Biochemist: A methionine at the very start of the target's chain sits right in the binding site. The target is an unannotated protein from an Actinomycetota bacterium: MLVMVQAEVADRLAAAPGDAAYGAPSVKLQWFMKVSRGANIPRPVFIPVPNVDSGLVFGQRVTPIQTSVSQAQIFRVIDAAFNQRRKMLRSALGAIAGGSAAAEKALIAAGIDPTLRGEMLNIDQYVRLAEALN

The starting design is a 92-residue minibinder: MKKKLKKYKLTKKFFKEMSKKPGPLHAIMIFRNKKGKQINAFVNLDEDISVEDLKEILKDLAEEELGEVELKYFELFDKKGKLIKKEEKDDQ

Structural biologist: A binder strand pairs with target L2 and M4, a loop follows target V45 to P50, and the second helix lies across target R12, P25, K28 and F32. All structures and binding effects here are computed, not measured, and may be mistaken. Each mutant is compared with the baseline, the best design so far.

Biochemist: Binder P22, in the first helix, has no steady target contact. Should P22M be avoided?

Structural biologist: No, predicted binding improves, making this the baseline. Methionine reaches target L2, probably extending the hydrophobic contact.

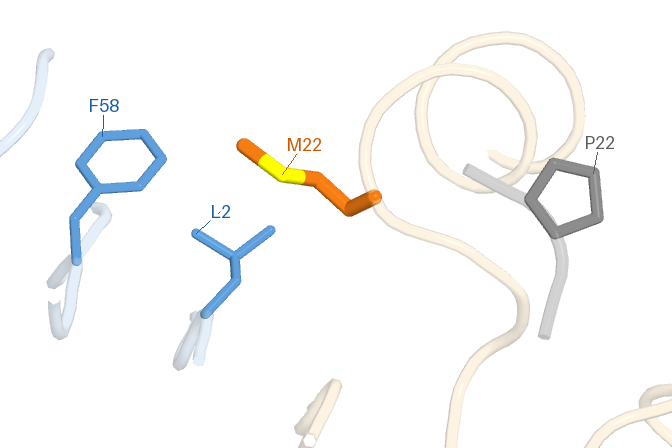
P22M near target L2 and F58, with the old side chain gray, the new one orange and target residues blue. These views use one predicted model apiece and draw its polar contacts as dashes; a bond that most other predictions lack is treated as absent in the text.

Biochemist: Assume K9F/A41G/L54R. K9 bonds backbone to backbone with target I47, A41 grazes target M4 and V5, and L54 rests on target M1. Does predicted binding drop?

Structural biologist: Yes, sharply. No reliable pose emerges, so contacts cannot identify the cause.

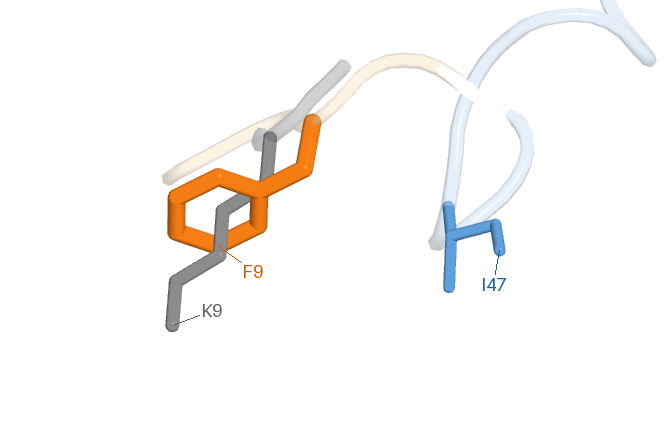
K9F beside target I47.

Biochemist: L10 touches target M4 and F46, Q38 hydrogen-bonds to target Q6, V43 meets target V3, and E65 pairs with target R12 near E8. Is L10M/Q38N/V43I/E65L a stronger binder?

Structural biologist: No, it is predicted to be about equivalent, so the baseline stays. N38 and I43 keep their contacts, M10 loses its hold, and L65 lies against target E8 and R12. Losing a salt bridge may be offset by removing repulsion from E8.

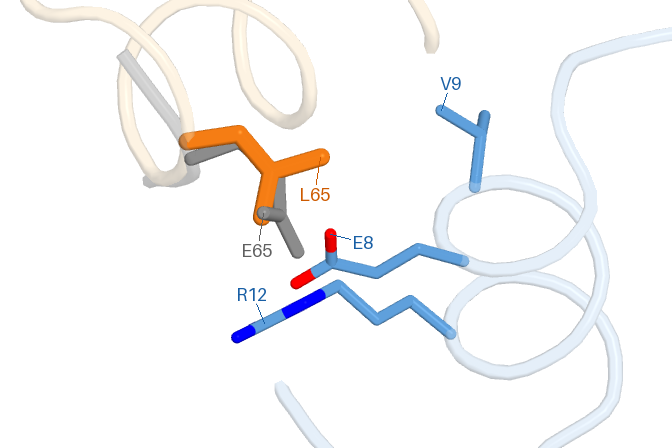
E65L with target E8, V9 and R12.

Biochemist: I57 nestles among target P25, K28, L29 and F32. How would I57V change engagement?

Structural biologist: Predicted engagement hardly changes, and the baseline keeps isoleucine. Valine reaches only target P25, so the other contacts seem dispensable.

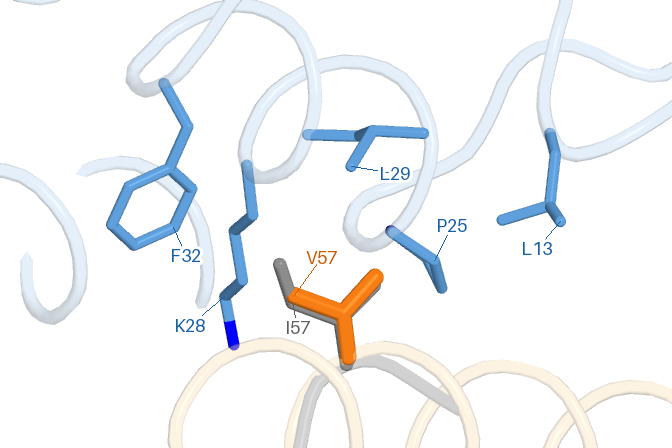
I57V with target P25, K28, L29 and F32.

Biochemist: K9 has its backbone bond to target I47, F42 pairs with target M4 and touches F46, and L54 meets target M1. Quick check on K9R/F42N/L54A: gain, loss or wash?

Structural biologist: A predicted gain, and the new baseline. R9 and N42 preserve those contacts. A54 leaves target M1, which binder V43 and I49 now touch, while bonds to target Q6 disappear. Alanine may let its neighbors settle closer, but no swap is isolated.

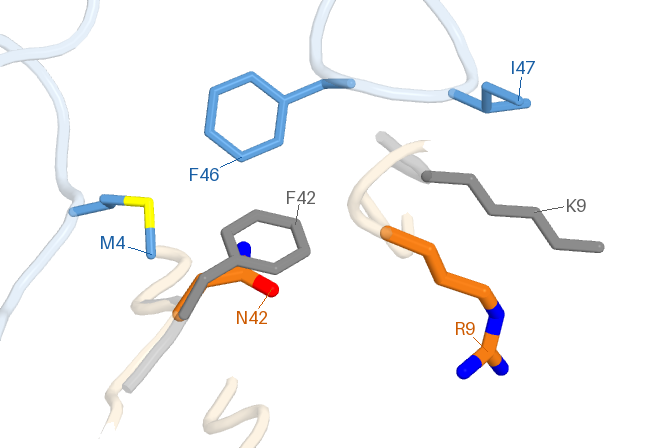
F42N and K9R with target M4, F46 and I47.

Biochemist: T11 bonds to target V45's backbone and touches V45 and I47. N40 skims target M4 and V5, while P24 and K59 have no steady contact. What would you expect from T11I/P24G/N40Q/K59F?

Structural biologist: Expect stronger binding; all four enter the baseline. Their contacts look unchanged, though binder E47 gains a salt bridge to target R61 and N42 leaves target F46. Isoleucine plausibly suits its greasy neighbors better, but the credit cannot be divided.

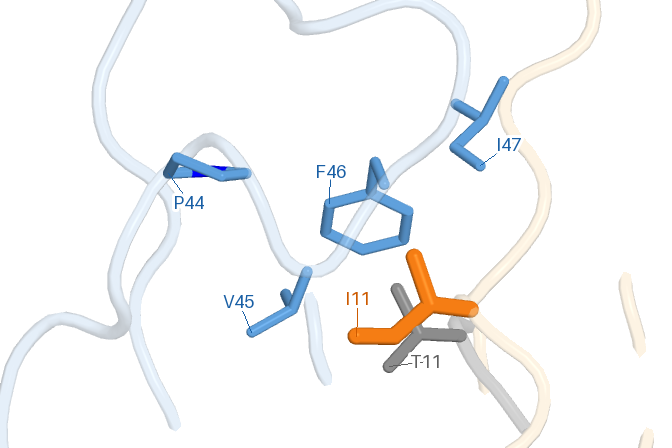
T11I beside target V45 and I47.

Biochemist: D46 hydrogen-bonds to target M1's backbone, I57 sits between target P25 and F32, D60 pairs with target K28, and L61 touches target V9, R12, L13 and P25. Should D46I/I57T/D60T/L61F be avoided?

Structural biologist: Yes, predicted binding falls steeply. I46 merely touches target M1, T57 shifts to target M33, T60 loses contact, and F61 adds target L29. Lost polar bonds and a bulkier residue may together displace the helix.

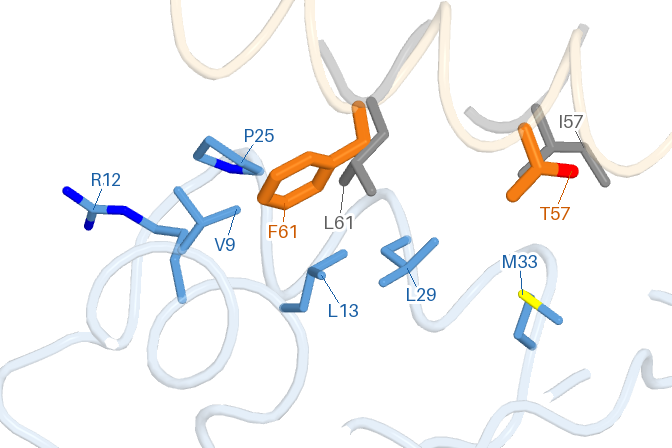
L61F and I57T with target V9, R12, L13, P25, L29 and M33.

Biochemist: D53 lies against target F32 and hydrogen-bonds to target Q71. Assume D53E. Is binding predicted to drop?

Structural biologist: Yes, by a lot. Glutamate abandons both for target R61, and binder E47 and D48 lose their salt bridges there. The charge is the same, so aspartate's shorter reach probably matters.

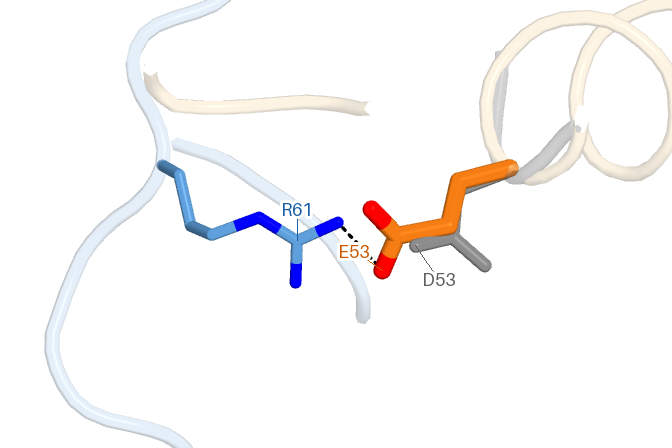
D53E with target R61.

Biochemist: D48, E56 and E65 form salt bridges with target R61, K28 and R12, respectively. Is D48I/E56F/E65D a stronger binder?

Structural biologist: No, far weaker in the prediction. I48 still touches target R61, F56 has no steady contact, and D65 keeps its bridge. Removing acids opposite basic residues is the likely cost.

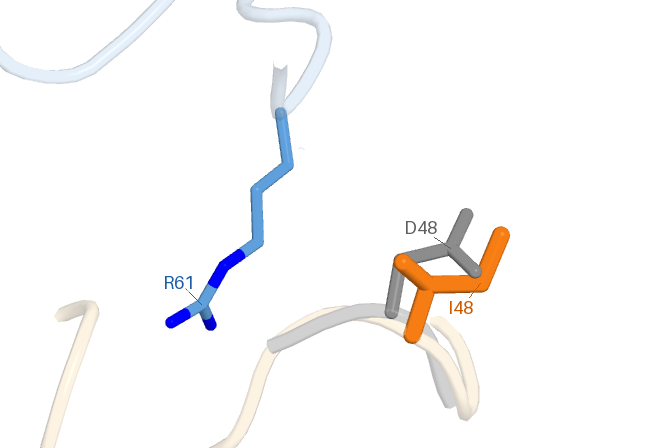
D48I against target R61.

Biochemist: M22 rests on target L2. How would M22W change engagement?

Structural biologist: It stays about level in the model, so methionine remains. Tryptophan touches target F58 as well as L2, but the extra bulk apparently adds little.

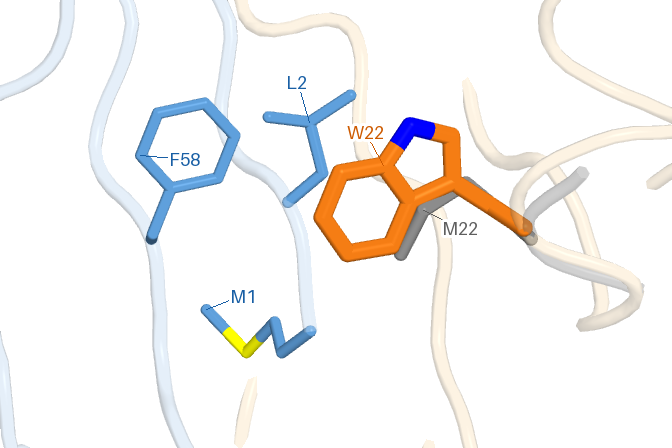
M22W with target M1, L2 and F58.

Biochemist: N44 pairs with target L2's backbone, E56 bridges to target K28, I57 also touches K28, and E64 bridges to target R12. N44K/E56R/I57K/E64K: gain, loss or wash?

Structural biologist: A large predicted loss, with no dependable pose. Positive charges facing target K28 and R12 probably repel them.

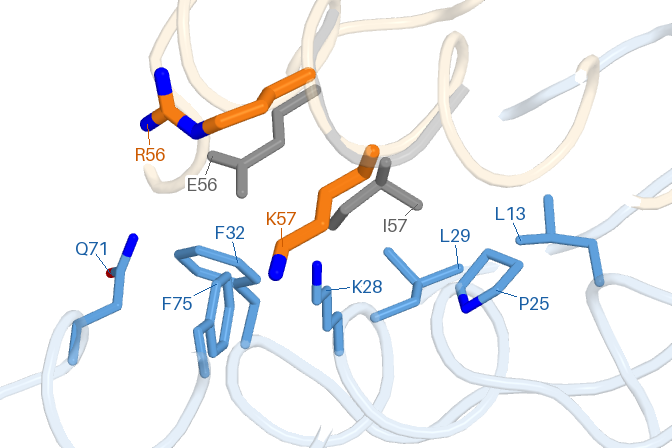
I57K and E56R, laid onto the baseline pose, near target P25, K28, L29 and F32.

Biochemist: I11 binds along target V45 and I47, F14 touches target M4 and V45, N42 pairs with target M4, and E65 bridges to target R12. What would you expect from I11Y/F14W/N42I/E65Y?

Structural biologist: Expect much weaker binding. Y11 loses its contacts, backbone bond included, W14 trades target V45 for I41, and Y65 lacks the salt bridge. I42 stays paired. The larger rings may crowd the loop away.

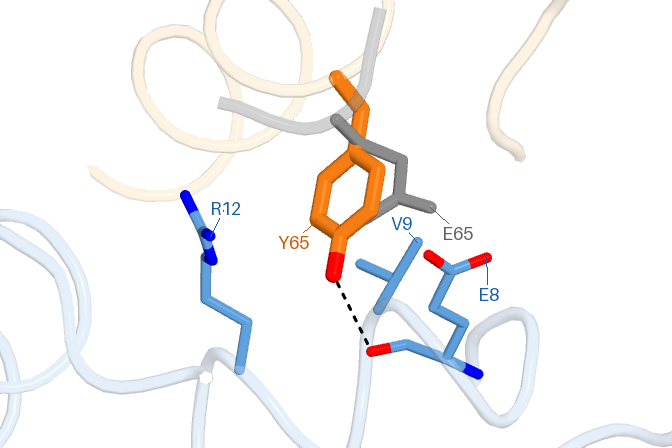
E65Y with target E8, V9 and R12.

Biochemist: K7 brushes target I47 and P48, Y8 covers target F46, P48 and P50, D53 meets target F32 and Q71, and L61 sits between target V9 and P25. Should K7F/Y8M/D53R/L61V be avoided?

Structural biologist: Yes, predicted binding is far poorer and the pose is unresolved. D53R is a suspect, given the result with glutamate, but the others could contribute.

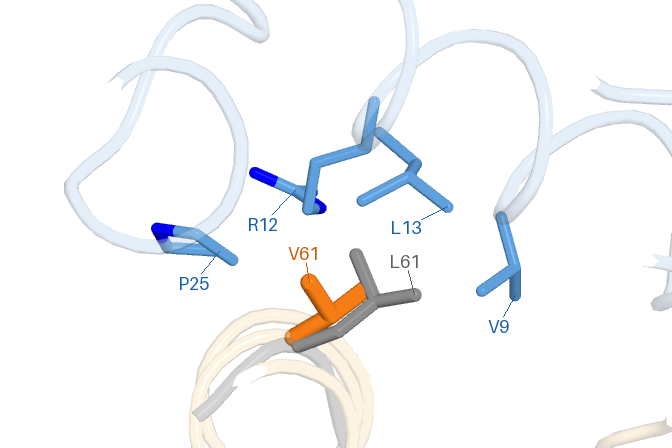
L61V, laid onto the baseline pose, with target V9, R12, L13 and P25.

Biochemist: Assume Y8L/R9P/N44S/K79G. Y8 covers the target's F46 loop, R9 and N44 make backbone bonds to target I47 and L2, and K79 has no steady contact. Does predicted binding drop?

Structural biologist: Yes, heavily. S44 stays paired, but L8 only grazes target I47, and binder positions 9 and 11 lose their backbone bonds. Proline lacks an amide hydrogen and restricts the backbone, which may help unzip the loop.

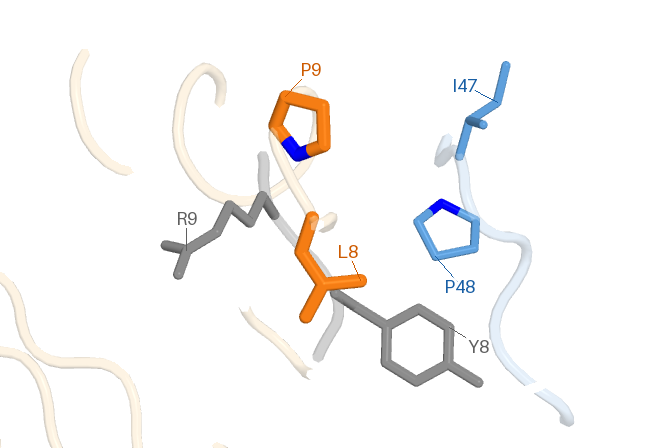
Y8L and R9P beside target I47 and P48.

Biochemist: N44 pairs with target L2, E47 and D48 bridge to target R61, and D53 meets target F32 and Q71. Is N44Y/E47F/D48W/D53M a stronger binder?

Structural biologist: No, it is predicted to be much weaker. Y44, W48 and M53 touch target L2, R61 and F32, but the salt bridges and the Q71 bond vanish, and binder Y8 loses its contacts. Hydrophobic contact seems a poor substitute for these acids.

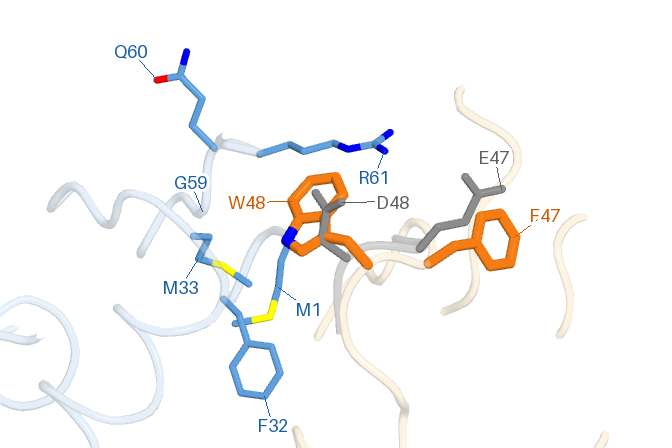
D48W and E47F near target F32, M33 and R61.

Biochemist: Y8 lies on target F46, P48 and P50, I39 touches target V9, and N42 pairs with target M4. How would Y8L/I39V/N42Y change engagement?

Structural biologist: It weakens predicted engagement. V39 and Y42 keep their contacts, but L8 detaches, and binder R9 and L10 lose their hold too. That suggests the tyrosine ring steadies the loop, though it is never swapped alone.

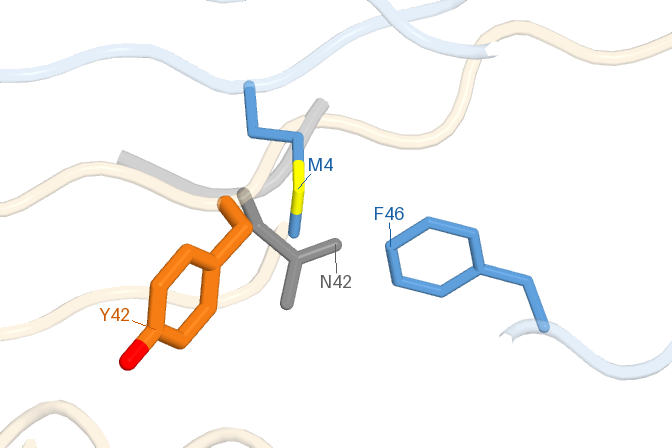
N42Y with target M4 and F46.

Biochemist: E64 lies against target R12 and P25, with a salt bridge to R12. E64L: gain, loss or wash?

Structural biologist: A large predicted loss. Leucine touches both but cannot form the bridge, so the charge probably matters. Binder Y8 and R9 also lose contacts, which the local chemistry doesn't explain.

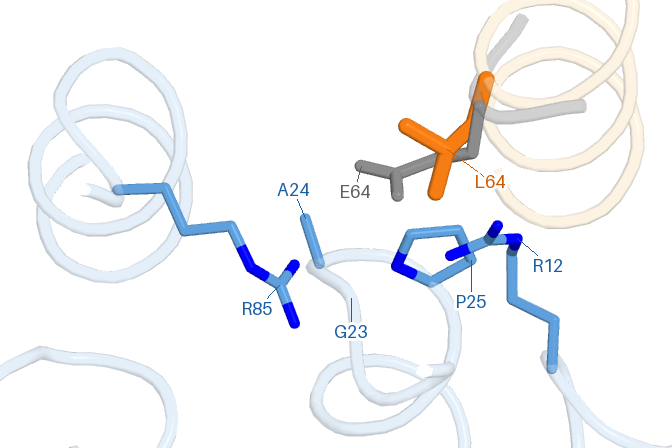
E64L with target R12 and P25.

Biochemist: Which design comes out best overall?

Structural biologist: The one carrying K9R/T11I/P22M/P24G/N40Q/F42N/L54A/K59F. It is predicted to bind far better than the start, with a confidently modelled interface: MKKKLKKYRLIKKFFKEMSKKMGGLHAIMIFRNKKGKQIQANVNLDEDISVEDAKEILFDLAEEELGEVELKYFELFDKKGKLIKKEEKDDQ

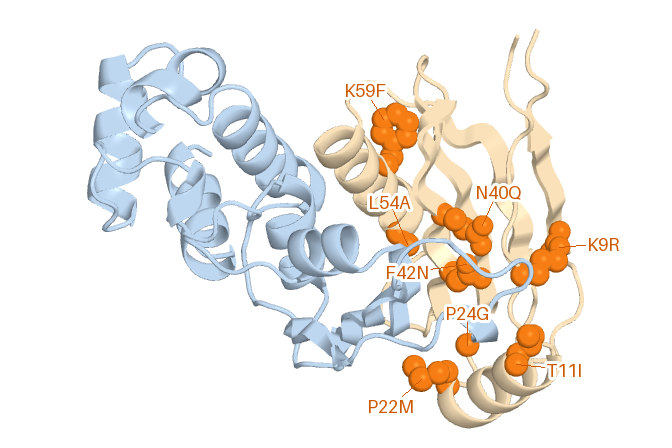
The final complex, with the target pale blue, the binder pale orange and side chains that differ from the start as orange spheres.

Biochemist: So what does this target want from a binder?

Structural biologist: The predictions favor backbone pairing, from binder positions 42 and 44 to target M4 and L2, and from 9 and 11 to target I47 and V45. Around that they favor hydrophobic side chains: Y8 over target F46, P48 and P50, isoleucine at 11, F14 on target M4, and methionine or tryptophan at 22 on target L2. Along the second helix, the best design keeps L61, and either isoleucine or valine serves at 57.

They also favor acids facing the target's basic residues: binder E47 and D48 at R61, E56 and D60 at K28, and E64 at R12, with a short aspartate at 53 for target Q71. Single swaps support D53 and E64 most directly; the other acids are changed only in groups, and E65 seems more negotiable. Avoid lengthening D53 or making position 64 hydrophobic, and be wary of positive charges on that helix face, proline at 9, a large ring at 11 or losing the ring at 8.